# Reading a minibinder's interface with a Rho termination factor-like domain protein

A tryptophan on a short strand marks this largely helical binding site, which also holds several arginines and lysines. The target is a Rho termination factor-like N-terminal domain-containing protein, and the binder is an 88-residue minibinder.

Target sequence: MPARENLPSTIARSPQKAQDTYAETLDSAIAQYGDGERAHRTALASLKHSFEKVGDHWEPKEQRGPSDEQAERGAADTALPTAGGVDANASKQHLLEVAKRLDVRGRSRMTKDELVEAIGKANDAESRRTLKAEREE

Starting binder: DLLLKKIKLYIYKKLLKESKRVADKFIYKEISYDEYKKEMKKLFKEKRKVDDKKESKEIKKVKMKFYNLFVDIFAKYGSEEDLYYYDQ

Backbone model:
Amino acid sequence: MPARENLPSTIARSPQKAQDTYAETLDSAIAQYGDGERAHRTALASLKHSFEKVGDHWEPKEQRGPSDEQAERGAADTALPTAGGVDANASKQHLLEVAKRLDVRGRSRMTKDELVEAIGKANDAESRRTLKAEREE
Amino acid sequence: DLLLKKIKLYIYKKLLKESKRVADKFIYKEISYDEYKKEMKKLFKEKRKVDDKKESKEIKKVKMKFYNLFVDIFAKYGSEEDLYYYDQ
Repeated sequence: MPARENLPSTIARSPQKAQDTYAETLDSAIAQYGDGERAHRTALASLKHSFEKVGDHWEPKEQRGPSDEQAERGAADTALPTAGGVDANASKQHLLEVAKRLDVRGRSRMTKDELVEAIGKANDAESRRTLKAEREE
Repeated sequence: DLLLKKIKLYIYKKLLKESKRVADKFIYKEISYDEYKKEMKKLFKEKRKVDDKKESKEIKKVKMKFYNLFVDIFAKYGSEEDLYYYDQ
């Protein structure tokens, strides 16, 4: 079954290019690895290479590539902080634009590192809201 | 084989229910991210025991809800390395 007919919710709310990137990679990964966790992780890695998480959806990154130091290392080291889907390598101006869309208060006085943390917290809050809504169904 | 389909559907629904419980515990900080990963690894192992190449539409729908929740949590909280290099 084509992956684009069963997209994860945040990806389904994203621009068509993000949906296509994920779905096309997932279809290819399923053909190569089978339908399991590896195929889905491969598709997510492809998505995160070009897109960043903005609340409940994904938007194109300012520059393609790894989103944070842990992704750049590529090792099995999970001790490093993650950016929660945020492009930590984006310019401060770009991070301010993302923070504005998420209504992060005090964003104009934040450093780049503070913006990354605040955007990550906003993404976390969206996960809590989404999970609560699915339980009430 | 209708009975086998019903048994598999029950197992997938149980796995989905467990994945929701584990996700809830992680989101509300009752367990760590490392513990969340361990629990999900167990659920994927159980899922693999019943996976089949040809599955009904009902089973595929429940499996997709399981994958959607898993992917949503890992996309937000997992590293790209956790998602990219798992099999290495």

All structures here, and all gains or losses in binding, are computed rather than measured. Mutations are always in the binder, and each design is compared with the parent, the best design so far.

## Helices 3 and 4 of the binder

The binder's N68 rests on the target's P8, while its E80 only grazes the target's K48, H49 and P66. Is N68F+E80D predicted to be a better binder than the parent?

Result: No, it is predicted to be poorer. The complex cannot be modelled with confidence, so neither the contacts nor the responsible mutation can be identified.

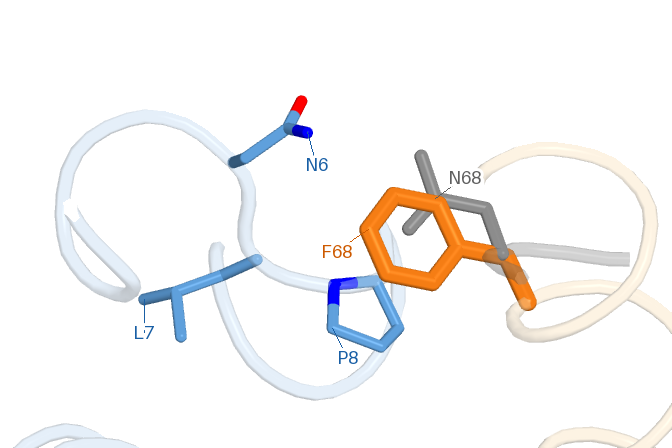
N68F beside the target's N6, L7 and P8, with the old side chain gray, the new one orange and target residues blue. In every panel, a dashed line is a polar contact in that particular model; the text goes by what most predictions agree on, which may be fewer bonds.

K76, on helix 3, lies against the target's S127. Which better describes K76Q in the model, a stronger binder or a weaker one?

Result: A much stronger one, and it becomes the parent. Q76 hydrogen-bonds to the target's K53 and packs against G84 and N123. A neutral amide probably suits a spot where lysine would face another positive charge.

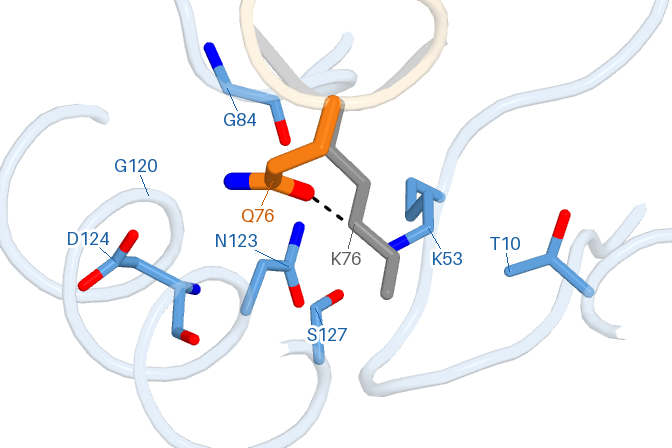
K76Q among the target's K53, G84, N123 and S127.

D72, on helix 3, touches the target's P8, S9 and T10, hydrogen-bonding to the S9 and T10 backbone and the T10 side chain. Is the binder expected to be worse after D72E?

Result: No, it is expected to bind better, and D72E is kept. E72 makes the same hydrogen bonds. Its extra length may let the carboxylate cap the start of this target helix more comfortably.

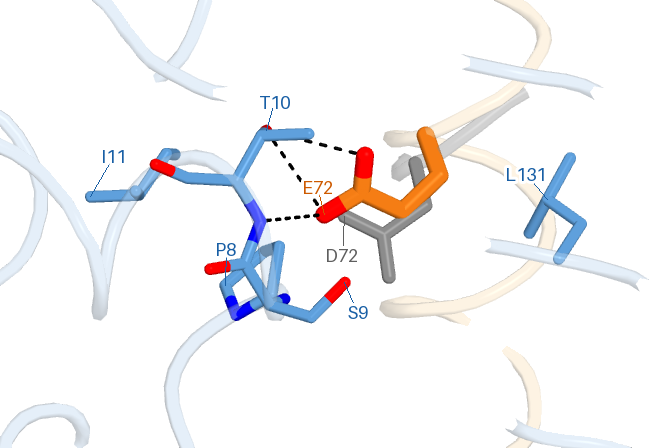
D72E with the target's P8, S9 and T10.

L83, on helix 4, nestles against the target's L44, A45 and K48. Does L83E favour or disfavour predicted binding?

Result: It disfavours predicted binding. E83 loses that packing and makes only a backbone hydrogen bond to the target's R41. Despite the positive charges nearby, this patch seems to need a nonpolar partner.

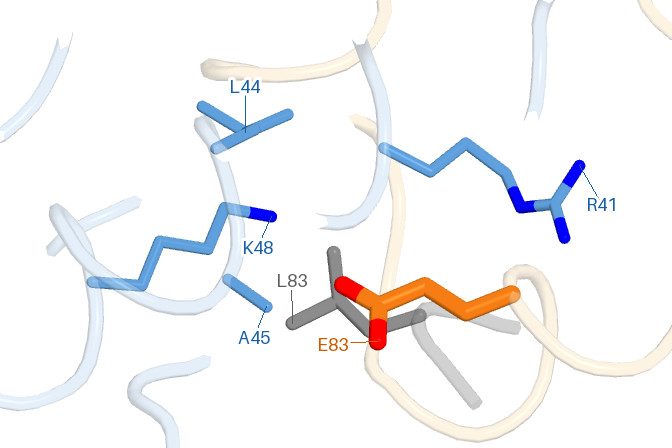
L83E near the target's R41, L44, A45 and K48.

Y67, on helix 3, covers the target's G36, E37 and H40 and hydrogen-bonds to the E37 backbone. Does Y67R make the modelled binder stickier?

Result: No, it is predicted to be far less sticky. R67 leaves G36 and E37, touching the target's L26, H40 and N6 backbone instead. A flexible, charged chain is probably a poor substitute for the flat ring.

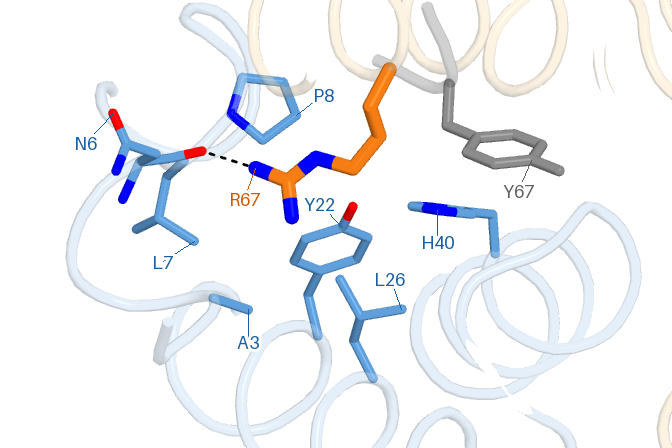
Y67R with the target's N6, L26 and H40.

The binder's E72 hydrogen-bonds to the target's S9 and T10 and packs against P8. Weaker or stronger in prediction: the binder with E72Q?

Result: Weaker. Q72 has only a hydrogen bond to the target's S9. Glutamine matches glutamate in size, which suggests that the negative charge matters at this helix start.

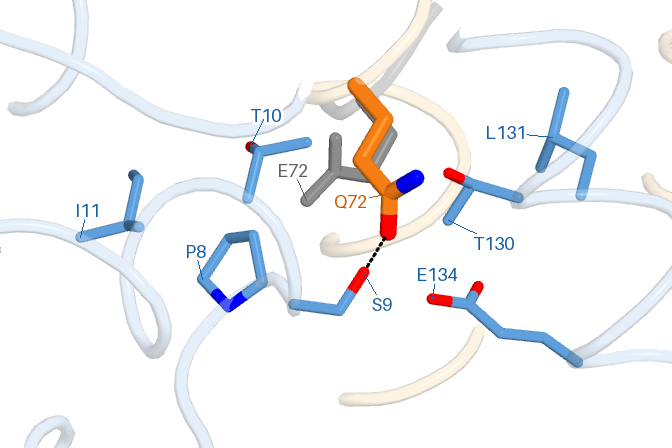
E72Q beside the target's P8, S9 and T10.

## Around the target's R41, R135 and P8

F74, on helix 3, leans on the target's R41 and L44. Is the F74L version predicted to be a better binder?

Result: Yes, it is the better binder in the model and becomes the parent. L74 touches the same residues, and the binder's F70 now reaches R41. The smaller side chain may let the surfaces settle together more easily.

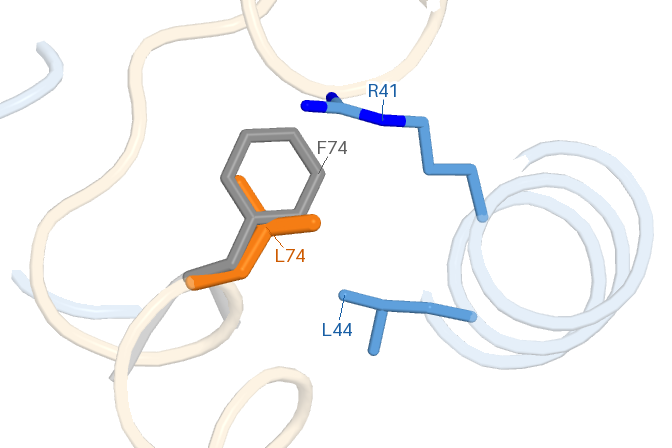
F74L against the target's R41 and L44.

Y85, in the binder's tail, makes a backbone hydrogen bond to the target's R41. Is Y85F better described as a stronger or a weaker predicted binder?

Result: Neither; predicted binding is about equal, so the parent stays. F85 has no lasting target contact, suggesting that the tyrosine hydroxyl and the lost bond contribute little.

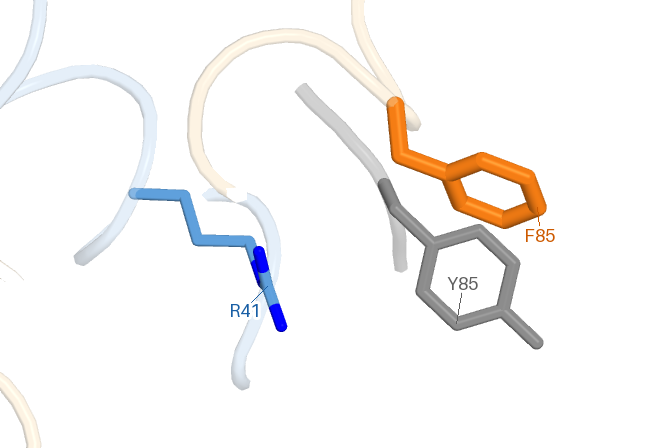
Y85F near the target's R41.

D24, on helix 1, packs against the target's R135 and forms a salt bridge with it. Is the binder expected to be worse after D24N?

Result: No, it is expected to bind about the same, and D24 stays. N24 keeps the packing and hydrogen-bonds to R135, which apparently serves as well as the charge pair.

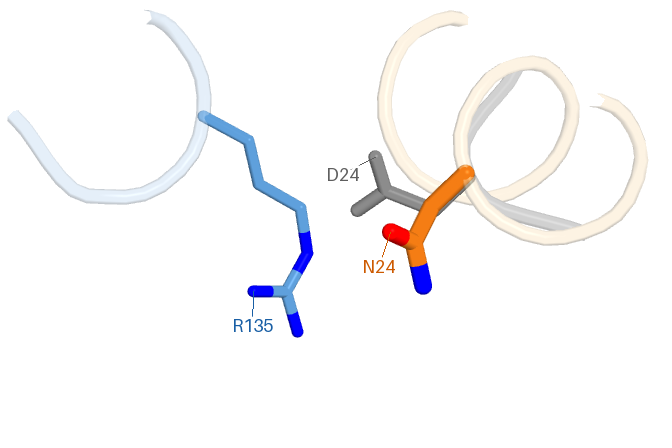
D24N beside the target's R135.

The binder's E72 sits against the target's P8 and T10, hydrogen-bonding to S9 and T10. Does E72A favour or disfavour binding in the model?

Result: It disfavours modelled binding. A72 merely brushes the target's L131. A methyl group cannot accept hydrogen bonds, which likely explains the loss.

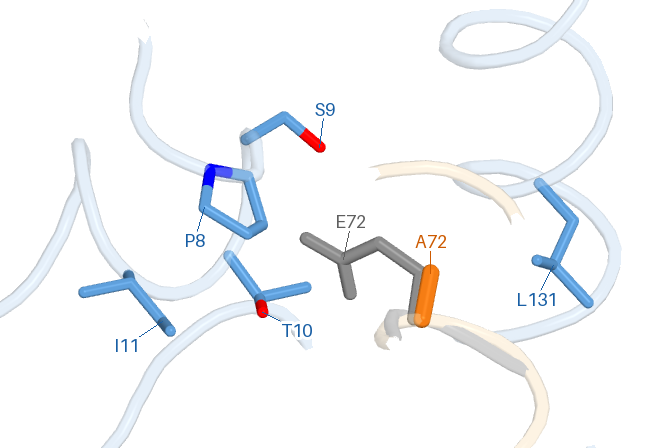
E72A with the target's P8, S9, T10 and L131.

## Along helix 3, facing the target's N-terminus and W58

On helix 3, K61 touches the target's M1, and A75 fits against the target's L44 and W58. Is K61N+A75I predicted to make the binder stickier?

Result: No, far less sticky by prediction. N61 hydrogen-bonds to the target's N6, and I75 still touches L44 and W58. Branched isoleucine may crowd a space sized for alanine, but neither mutation is tested alone.

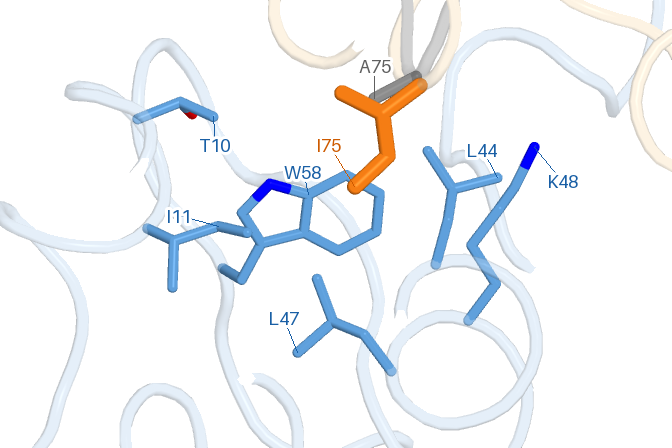
A75I beside the target's L44, K48 and W58.

Also on helix 3, K60 and K65 make only glancing contact with the target's M1 and N6, respectively. Weaker or stronger in prediction: the binder with K60T+K65R?

Result: Neither, so the parent stays. T60 packs against the target's M1, while R65 finds no stable partner. This end of the target may be too mobile to reward such contacts.

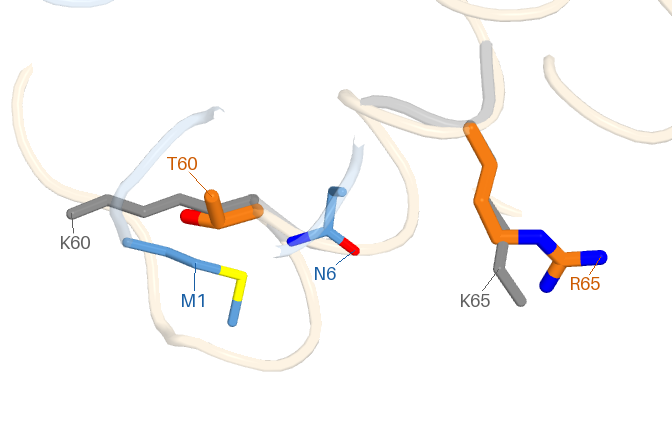
K60T+K65R near the target's M1 and N6.

The binder's E72 hydrogen-bonds to the target's S9 and T10, and its L83 rests on the target's L44 and K48. Is E72N+L83Y expected to be a better binder?

Result: No, it is expected to be poorer. N72 keeps the backbone bonds but loses the one to the target's T10 side chain. Y83 packs against the target's L44, A45 and K48 and hydrogen-bonds to K48. Losing the charge at 72 would fit the earlier results, though the tyrosine could also be responsible.

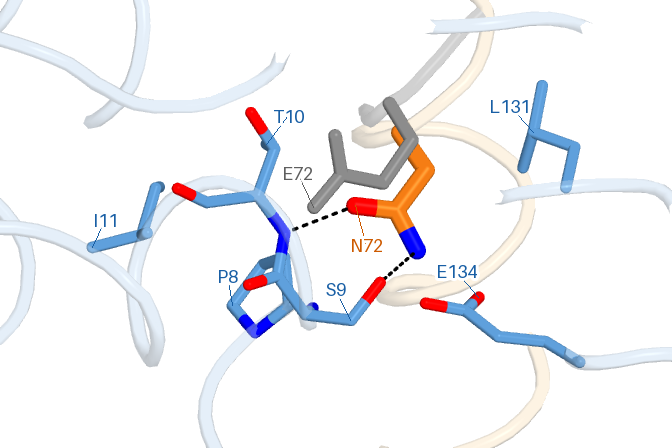
E72N with the target's P8, S9, T10 and L131.

## The target's loops around P81, D35 and N6

K47, on helix 2, skims the target's D35 and G36, while E80, on helix 4, has no consistent contact. Which better describes K47M+E80L in the model, a stronger binder or a weaker one?

Result: A stronger one, and both mutations are carried forward. M47 makes no lasting contact, but L80 packs against the target's P81 and A83, and the binder's Y84 also reaches P81. This new nonpolar patch is a plausible cause, although the mutations are not separated.

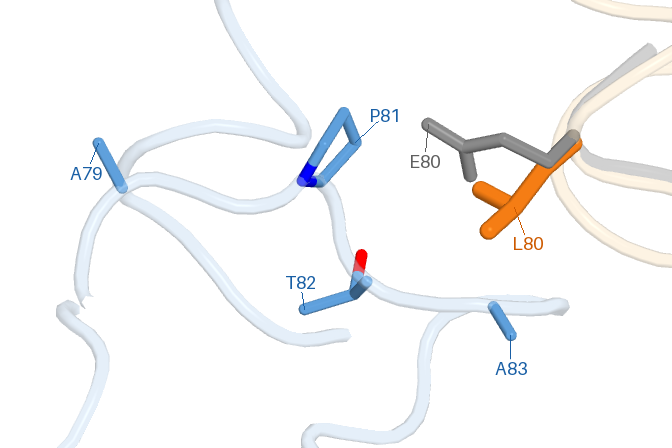
E80L against the target's P81 and A83.

Y84, on helix 4, lies on the target's A45 and P81. Is the binder predicted to be worse after Y84L?

Result: No, it is predicted to bind about the same, and Y84 stays. L84 makes no steady contact, so the ring's packing appears dispensable.

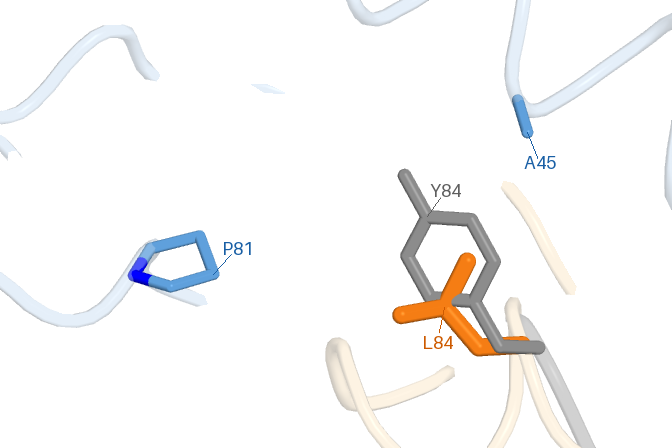
Y84L near the target's A45 and P81.

In the present parent, Y67 still covers the target's G36, E37 and H40. Does Y67R favour or disfavour predicted binding here?

Result: It strongly disfavours predicted binding. R67 forms a salt bridge with the target's D35 and hydrogen-bonds to H40, but again abandons G36 and E37. The binder's F26 and I27 also lose their backbone bonds to the target's R128. The new charge pair apparently cannot replace the ring's packing.

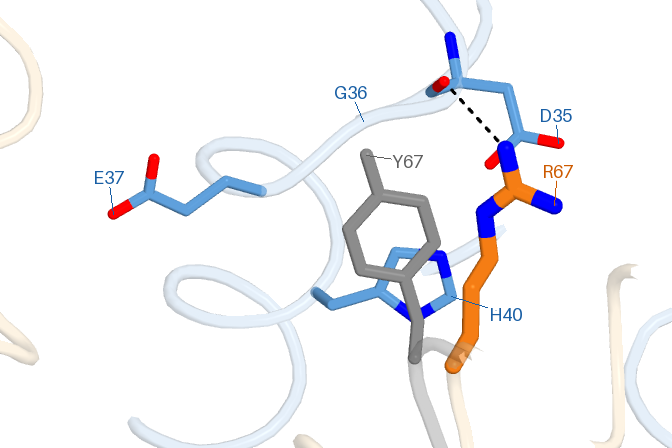
Y67R among the target's D35, G36, E37 and H40.

The binder's K65 only just reaches the target's N6. Is K65D expected to make the binder stickier?

Result: No, it is expected to be about equally sticky, so the parent stays. D65 gains a hydrogen bond to the target's N6, but this position seems largely indifferent to charge.

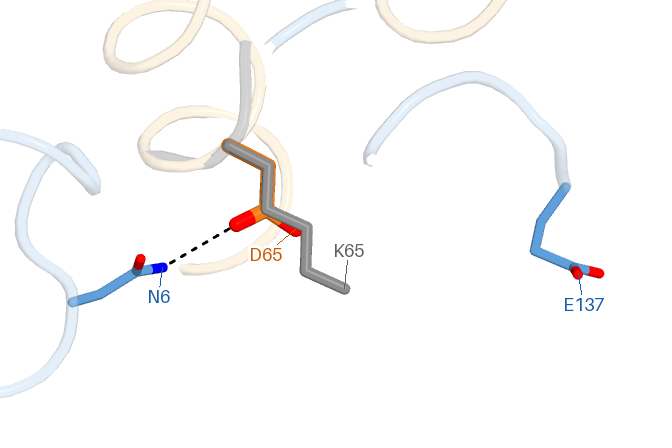
K65D with the target's N6 and E137.

## What this target wants

The best design carries K47M+D72E+F74L+K76Q+E80L. It is predicted to bind far better than the starting binder, with a confidently modelled interface.

Final binder: DLLLKKIKLYIYKKLLKESKRVADKFIYKEISYDEYKKEMKKLFKEMRKVDDKKESKEIKKVKMKFYNLFVEILAQYGSLEDLYYYDQ

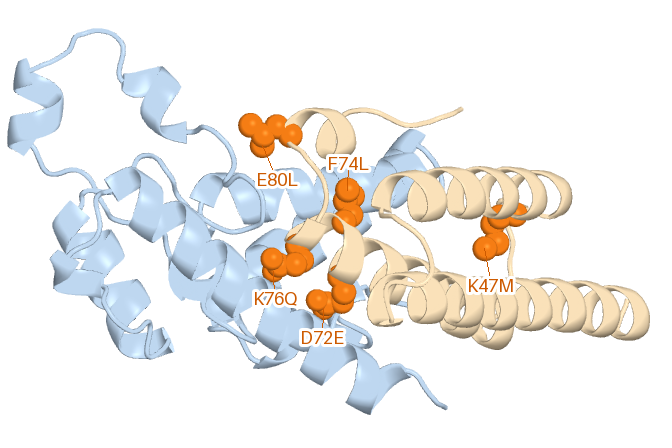
The final complex, with the target pale blue, the binder pale orange and side chains that differ from the start as orange spheres.

The predictions favor an interface carried by the binder's helix 3. They favor tyrosine at 67 against the target's G36, E37 and H40, and glutamate at 72 to cap the target helix beginning at S9. They also favor leucine at 74 beside the target's L44, and neutral glutamine at 76 facing its K53.

On helix 4, they favor leucine at 83 over the target's L44 and A45. Leucine at 80 near the target's P81 and alanine at 75 against its W58 also look suitable, though that evidence comes from paired mutations. Binder positions 24, 60, 65, 84 and 85 tolerate the substitutions tried.

The predictions argue against arginine at 67, a shorter or neutral side chain at 72, lysine at 76 and glutamate at 83. An opposite charge nearby appears to be a poor reason to give up good packing.